Student: What surface does this minibinder cover? The target is large ribosomal subunit protein eL33 from the TACK group.

Target sequence: MAMVVGKVLSFRLGLNRRYPKELLVKLGERESDVAKLVGKEVVVEDSHGNKYVGKVLKPHGKSGVAVVRFRKDLPGHVIGLDVKVLD

Starting binder: SEEALEIIERMLEAAMRLVEEVIELLGGDDEEALYILRQLLRTLRSMKRNLKDEDFEFIKIFVEVVLEELQDFKKEIRRYKRRRGDDDDDDDQ

Computed backbone of the complex, before any changes:
């Protein structure tokens, strides 16, 4: 099981839908951990079995948080859910 | 431990206060942003309510990220209002 598992933290905050479909996801402990994952796909699965697919765009800050763009808008209940990085 | 619990609780309270401040600053200018802010506040309240059963490491990271996002968003809101209002629609009422 060499899969990276992270957590959904929050939606990106911006005016006028500046960051549609973008969420912040904890994927590691430091910026370099995220940098290795840029371009990779991720999956969030909720307790109802819905799967949301996104892509790691870039590091956000220095604490292992990534910007992830999903294919569609996610519901608010995804905060705190596990995120799996696909290799 | 009991010290870690108190620290995390205070962090949650600080984040909740900042969310409320940003909601007030934003006002009715962006309904979608308001929806997201309300979801953050609901999440923070839930974490505080269930604190003894929560993962403190996760809460710490969550709060640190939320505080940074809120500070940045607050600056964006003030910049947006200044640009839109200061140029030609400033209502001096």
């Amino acid at each position: 099981m060499a899969m990276v598992v992270g957590k959904v933290l929050s939606f990106r905050l911006g005016l006028n839908r500046r960051y549609p479909k973008e969420l912040l996801v904890k994927l590691g402990e430091r910026e370099s951990d995220v940098a290795k994952l840029v371009g990779k796909e991720v999956v969030v699965e909720d307790s109802h079995g819905n799967k949301y697919v996104g892509k790691v765009l870039k590091p956000h800050g220095k604490s292992g948080v990534a910007v992830v763009r999903f294919r569609k808008d996610l519901p608010g209940h995804v905060i705190g859910l596990d995120v799996k990085v696909l290799d | 431990s009991e010290e870690a619990l108190e620290i995390i609780e205070r962090m949650l309270e600080a984040a909740m206060r900042l969310v409320e401040e940003v909601i007030e600053l934003l006002g009715g200018d962006d309904e979608e942003a308001l929806y997201i802010l309300r979801q953050l506040l609901r999440t923070l309240r839930s974490m505080k309510r269930n604190l003894k059963d929560e993962d403190f490491e996760f809460i710490k990271i969550f709060v640190e990220v939320v505080l940074e996002e809120l500070q940045d968003f607050k600056k964006e809101i003030r910049r947006y209002k200044r640009r839109r209002g200061d140029d030609d629609d400033d209502d001096d009422q």

Tutor: It covers strands bearing target Leu9 and Phe11, the loop from Arg12 to Arg18, and a patch around Ile79, mainly using its second and third helices. All structures and effects here come from comparing computed models, not from measurements. Each variant makes replacements in the best binder so far, the reference.

Student: What comes of proline in place of Asp30, isoleucine for Leu70, aspartate for Glu76 and threonine for Ile77?

Tutor: They are predicted to weaken binding greatly. In the reference, binder Asp30 and Glu76 hydrogen-bond to the target loop's backbone, and Leu70 rests on target Leu13. The variant cannot be placed reliably, so its contacts are unknown.

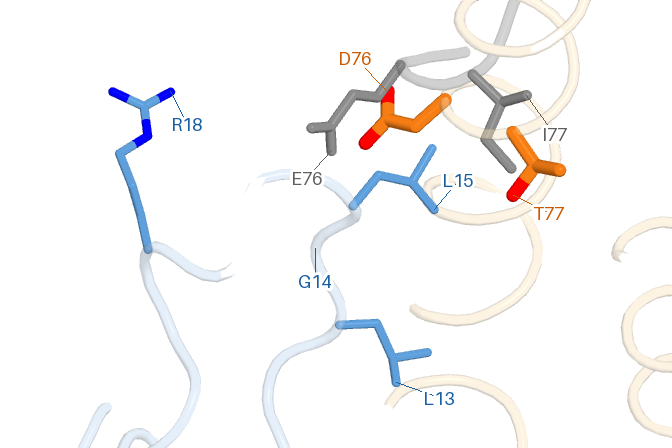
Aspartate for Glu76 and threonine for Ile77 near target Leu15 and Arg18, with old side chains gray, new ones orange and target residues blue. In every panel, a dashed line is a polar contact in that particular model; a bond that most other predictions lack is treated as absent in the text.

Student: And arginine in place of Leu26, proline for Asp30, lysine for Glu32 and isoleucine for Leu40?

Tutor: Much weaker binding is predicted, with no dependable arrangement of the complex. Binder Glu32 pairs with target Arg17 in the reference, so lysine might be repelled, but any of these replacements could contribute.

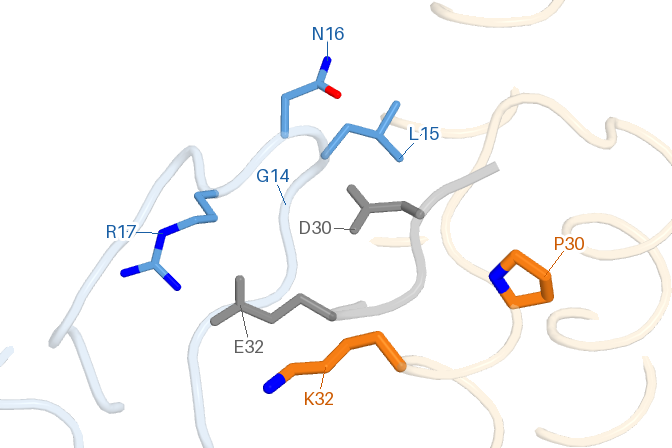
Lysine for Glu32 and proline for Asp30, overlaid on the reference pose near target Asn16 and Arg17.

Student: What about threonine in place of Glu69 with methionine for Ile77?

Tutor: This pair is predicted to weaken binding sharply, leaving the binder's position uncertain. Its Glu69 normally touches target Leu24 and hydrogen-bonds to His60, which threonine may be too short to reach.

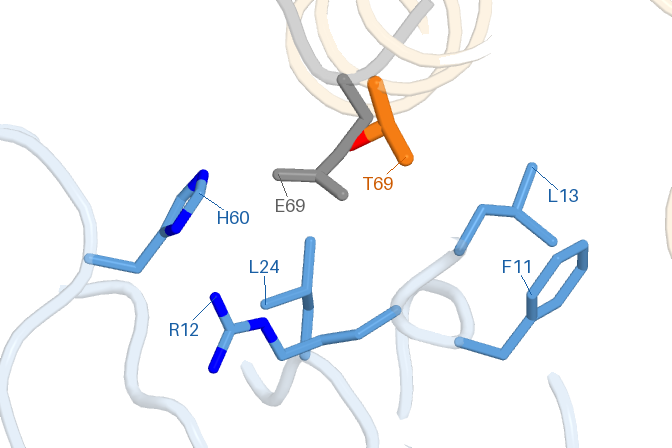
Threonine for Glu69 near target Leu24 and His60.

Student: Suppose we have threonine in place of Ile61, glutamine for Glu69, tyrosine for Phe73 and isoleucine for Glu76?

Tutor: Binding is predicted to weaken. Binder Gln69 trades target His60 for hydrogen bonds to Ser10 and nearby backbone, while binder Thr61 and Tyr73 keep the old contacts. Isoleucine cannot reproduce Glu76's bonds to target Arg18 and the Leu15 backbone, which may be part of the cost.

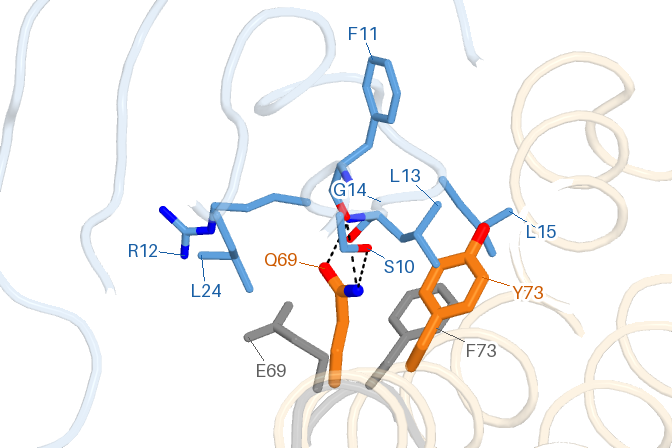
Glutamine for Glu69 and tyrosine for Phe73 near target Ser10, Phe11 and Leu13.

Student: What does proline in place of Asp87 do?

Tutor: Predicted binding stays about the same. Neither residue makes lasting target contact from the binder's tail, and the starting design remains the reference.

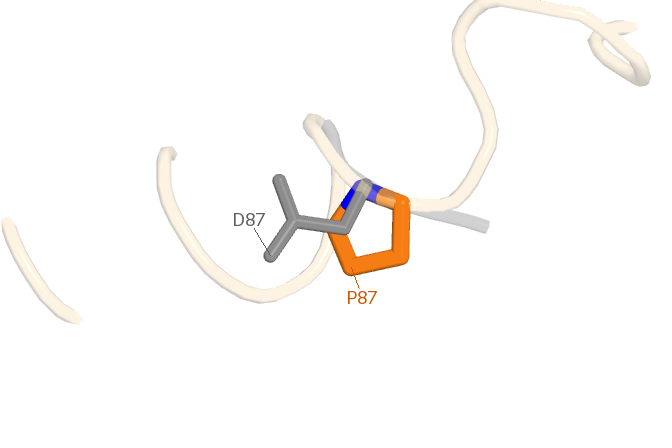
Proline for Asp87, with the old binder overlaid on the new pose and no target residue nearby.

Student: And methionine in place of Phe62?

Tutor: That is predicted to strengthen binding greatly, and the variant becomes the reference. Phenylalanine touches target Leu9 and Ile79, whereas methionine keeps only Leu9, and binder Ile36 loses target Leu13. The contacts don't explain the gain; perhaps a flexible side chain fits more easily than a rigid ring.

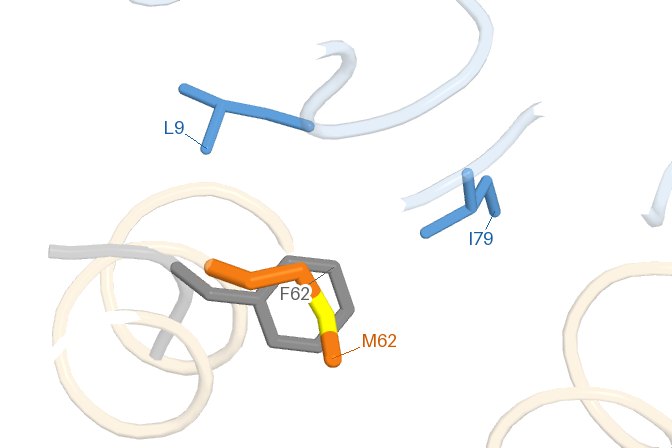
Methionine for Phe62 beside target Leu9 and Ile79.

Student: How does arginine in place of Leu70 fare?

Tutor: It is predicted to weaken binding severely, and no trustworthy pose emerges. Binder Leu70 lies against target Leu13, a hydrophobic contact that probably accommodates a long, charged side chain poorly.

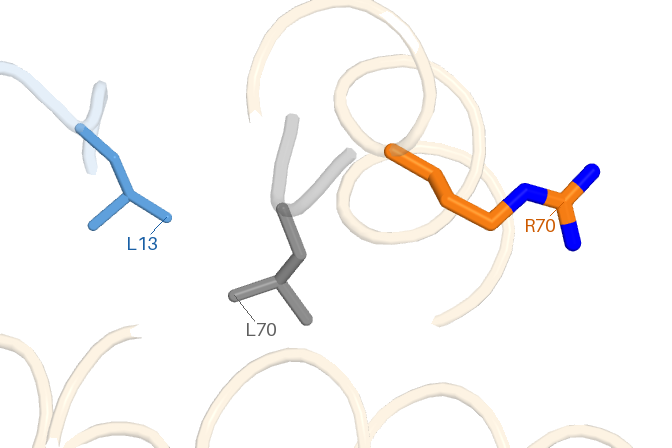
Arginine for Leu70, overlaid on the reference pose beside target Leu13.

Student: What about histidine in place of Glu32, phenylalanine for Met62, methionine for Glu76 and threonine for Tyr80?

Tutor: Predicted binding is far weaker. The salt bridges to target Arg17 and Arg18 disappear, although histidine hydrogen-bonds to Arg17, and threonine only grazes target Leu15. Restoring binder Phe62 also reverses a favorable replacement, so several causes are plausible.

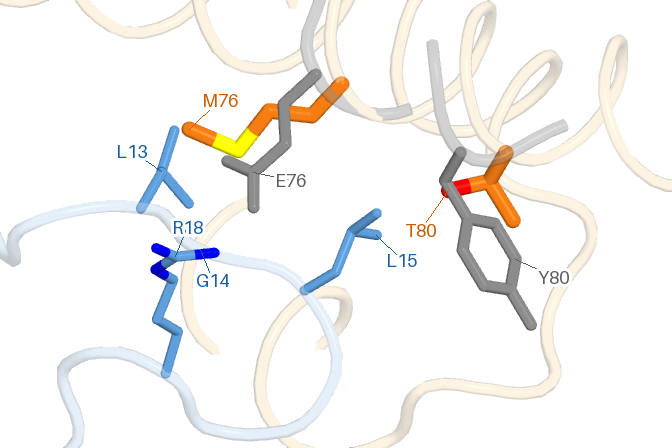
Methionine for Glu76 and threonine for Tyr80 near target Leu15 and Arg18.

Student: And glutamate in place of Ile61?

Tutor: Little change in binding is predicted, so Ile61 stays. Glutamate forms a salt bridge with target Lys26, but binder positions 61 and 65 both lose target Leu9. These effects may cancel.

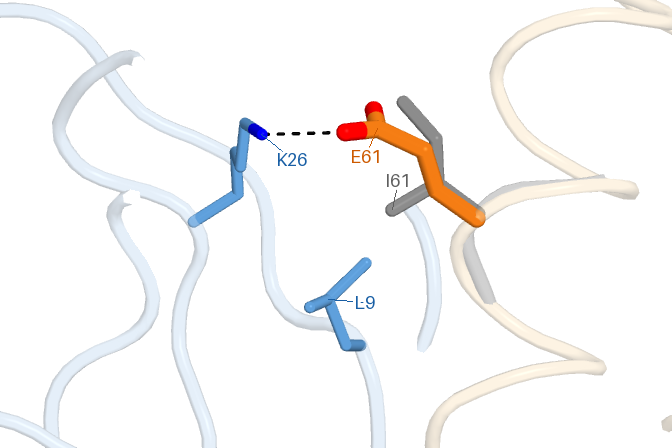
Glutamate for Ile61 near target Leu9 and Lys26.

Student: What follows from tyrosine in place of Phe58 with aspartate for Glu69?

Tutor: Together they are predicted to weaken binding greatly. Tyrosine adds hydrogen bonds to the backbone of target Val8 and Gly80. Aspartate keeps the bond to target His60 but loses Leu24, suggesting that length matters at binder position 69.

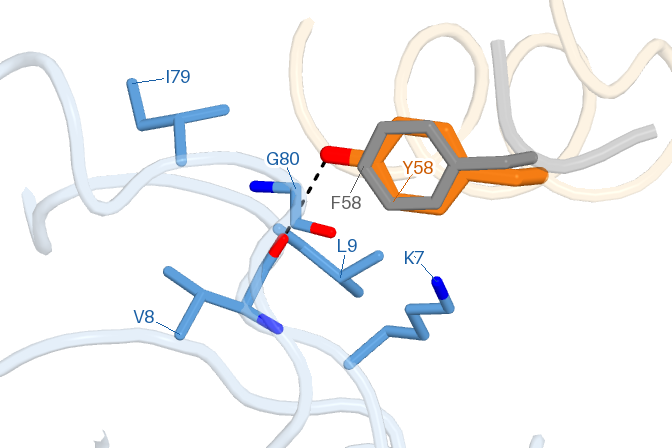
Tyrosine for Phe58 near target Val8 and Gly80.

Student: How about alanine in place of Thr43 with isoleucine for Asp88?

Tutor: Stronger binding is predicted, and both carry forward. Alanine still touches target Ile79, which binder Met47 now reaches too, while binder position 88 has no stable contact before or after. The smaller alanine may let the helix settle better, though its effect isn't isolated.

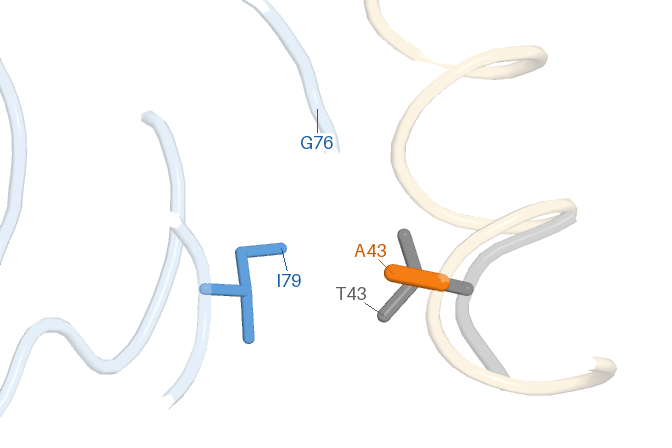
Alanine for Thr43 near target Gly76 and Ile79.

Student: And threonine in place of Phe73?

Tutor: This is predicted to weaken binding sharply. The ring spans target Leu13, Gly14 and Leu15, whereas threonine merely brushes the first two. Binder Asp30 and Leu37 also lose their hold on that loop, so the ring probably supports neighboring contacts.

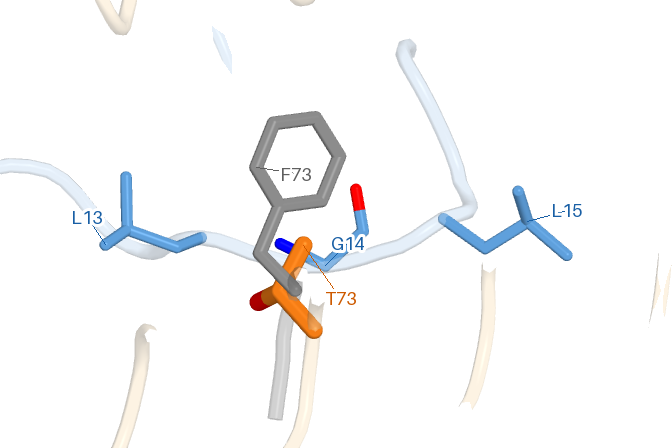
Threonine for Phe73 beside target Leu13, Gly14 and Leu15.

Student: What does leucine in place of Ile36 change?

Tutor: Predicted binding hardly moves, and the reference stands. Both similarly sized hydrophobic side chains meet target Phe11, though binder Met47 slips off target Ile79.

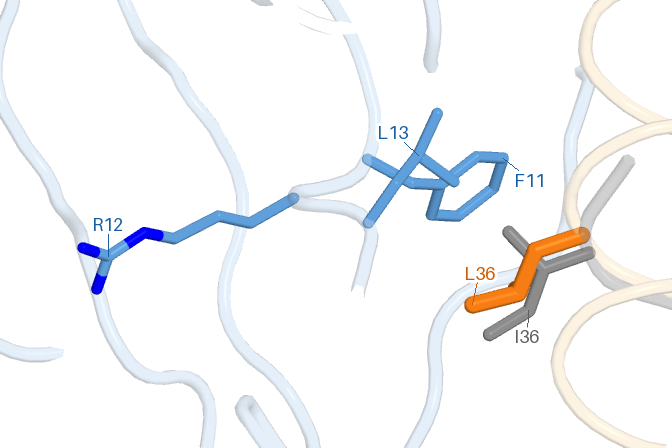
Leucine for Ile36 beside target Phe11.

Student: What if tyrosine in place of Phe58 accompanies glutamate for Ile61?

Tutor: Binding is predicted to be essentially unchanged, so neither is adopted. The hydrogen bonds to target Val8 and Gly80 and the salt bridge to Lys26 reappear without net benefit. That points toward binder Asp69 as the liability in the earlier tyrosine variant.

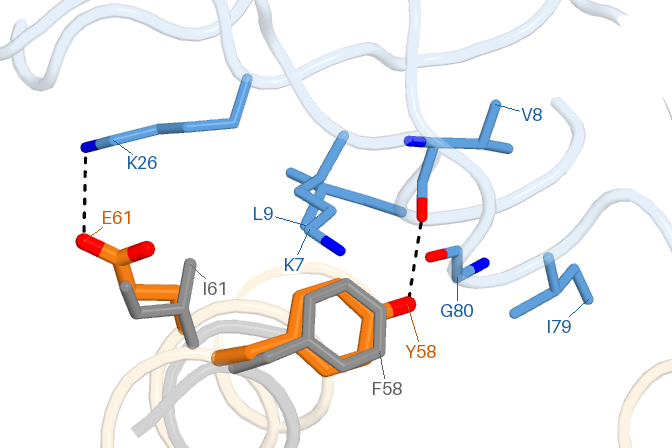
Tyrosine for Phe58 and glutamate for Ile61 near target Val8, Lys26 and Gly80.

Student: And glycine in place of Ala43 with glutamate for Phe73?

Tutor: The prediction is much weaker binding. Glycine scarcely reaches target Ile79 and may loosen the helix. Glutamate hydrogen-bonds to the backbone of target Leu15 but gives up Leu13, again suggesting that this loop favors a broad hydrophobic partner.

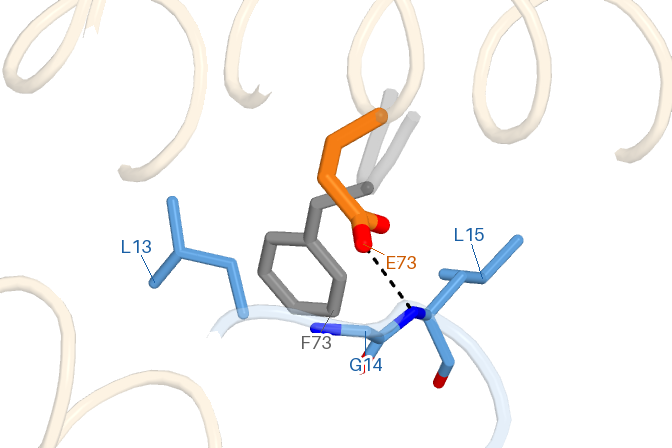
Glutamate for Phe73 beside target Leu13, Gly14 and Leu15.

Student: What about arginine in place of Tyr35, leucine for Ile36, phenylalanine for Gln39 and tyrosine for Phe58?

Tutor: They are predicted to strengthen binding, and all enter the reference. Binder Phe39 gives up glutamine's hydrogen bond to target Gly76 but lies across Phe11, Pro75 and Gly76. In the binder, Tyr58 adds its backbone bonds, Leu36 keeps the old contact, and position 35 still has no steady partner. Since Leu36 and Tyr58 bring no gain in earlier variants, Phe39 is a plausible but unproven contributor.

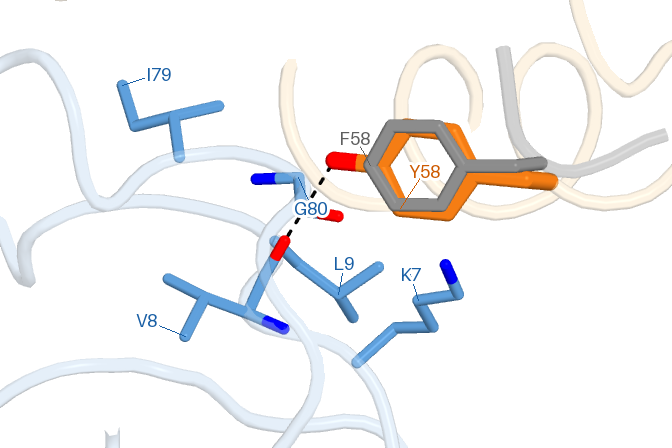
Tyrosine for Phe58 near target Lys7, Val8, Leu9 and Gly80.

Student: Suppose we have lysine in place of Met62, glycine for Val65, alanine for Glu69 and tyrosine for Leu70?

Tutor: Binding is predicted to weaken drastically, with no reliable placement of the binder. The original side chains meet target Leu9, Leu13, Leu24 and His60. Adding charge, removing side-chain atoms and adding bulk could each disturb that face.

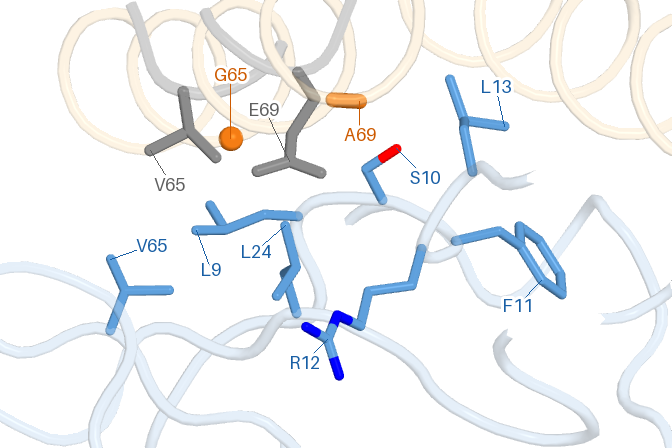
Alanine for Glu69 and glycine for binder Val65, overlaid on the reference pose near target Leu9 and Leu24.

Student: And glutamine in place of Asp30 with isoleucine for Leu37?

Tutor: A large loss of binding strength is predicted. Binder position 30 lets go of target Leu15 and Asn16, and binder position 37 leaves target Leu13. The binder shifts, taking its Leu36 and Phe39 off target Phe11, so even chemically similar replacements can apparently upset the fit.

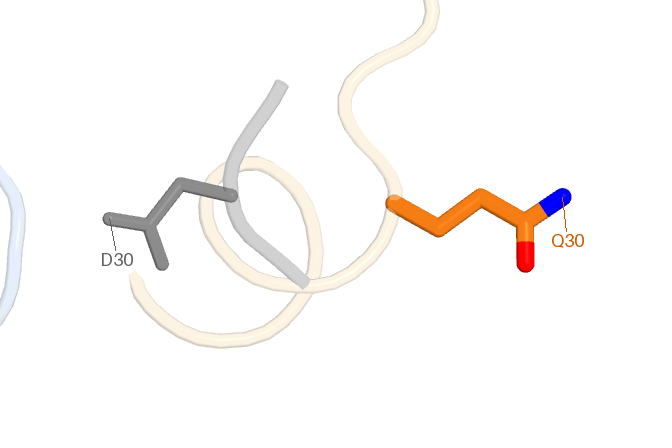
Glutamine for Asp30, with the old binder overlaid on the new pose and no target residue nearby.

Student: What comes of phenylalanine in place of Leu36 with lysine for Glu69?

Tutor: They are predicted to weaken binding greatly, and the new contacts are too uncertain to read. Phenylalanine might crowd target Phe11, while lysine reverses the charge facing target His60.

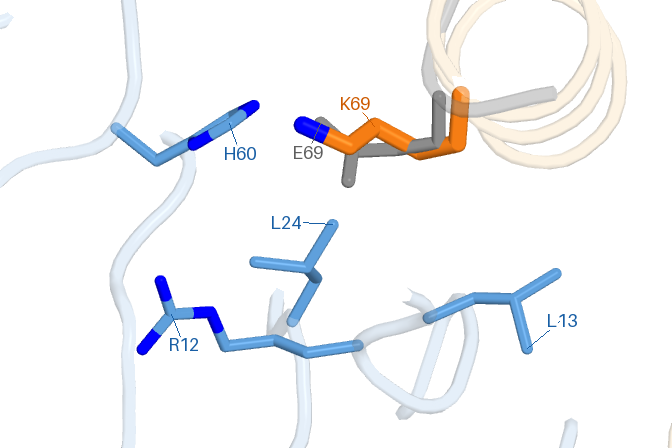
Lysine for Glu69 near target Arg12, Leu24 and His60.

Student: Which design is best overall?

Tutor: The one carrying Arg35, Leu36, Phe39, Ala43, Tyr58, Met62 and Ile88. It is predicted to bind far more strongly than the start, with a confidently modelled interface.

Final binder: SEEALEIIERMLEAAMRLVEEVIELLGGDDEEALRLLRFLLRALRSMKRNLKDEDFEYIKIMVEVVLEELQDFKKEIRRYKRRRGDDIDDDDQ

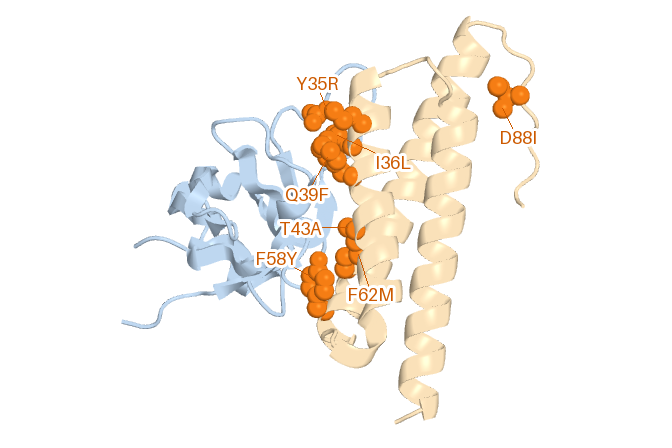
The final complex, with the target pale blue, the binder pale orange and side chains that differ from the start as orange spheres.

Student: So what does this target want from a binder?

Tutor: The predictions favor hydrophobic cover for target Leu13 through Leu15, especially a ring at binder position 73 and leucine at 70, supported by Leu37 and Tyr80. Against target Leu9 they prefer methionine to phenylalanine at binder position 62. Combined replacements suggest, less certainly, aromatic side chains at binder positions 39 and 58, alanine at 43, and keeping Asp30, Glu32, Glu69 and Glu76 opposite target Asn16, Arg17, His60 and Arg18, respectively.

They disfavor arginine at binder position 70 and a small polar residue at 73, and every variant altering Glu69 fares worse, though always alongside other replacements. Extra hydrogen bonds or salt bridges do not by themselves ensure stronger predicted binding, particularly when hydrophobic contact is given up in exchange.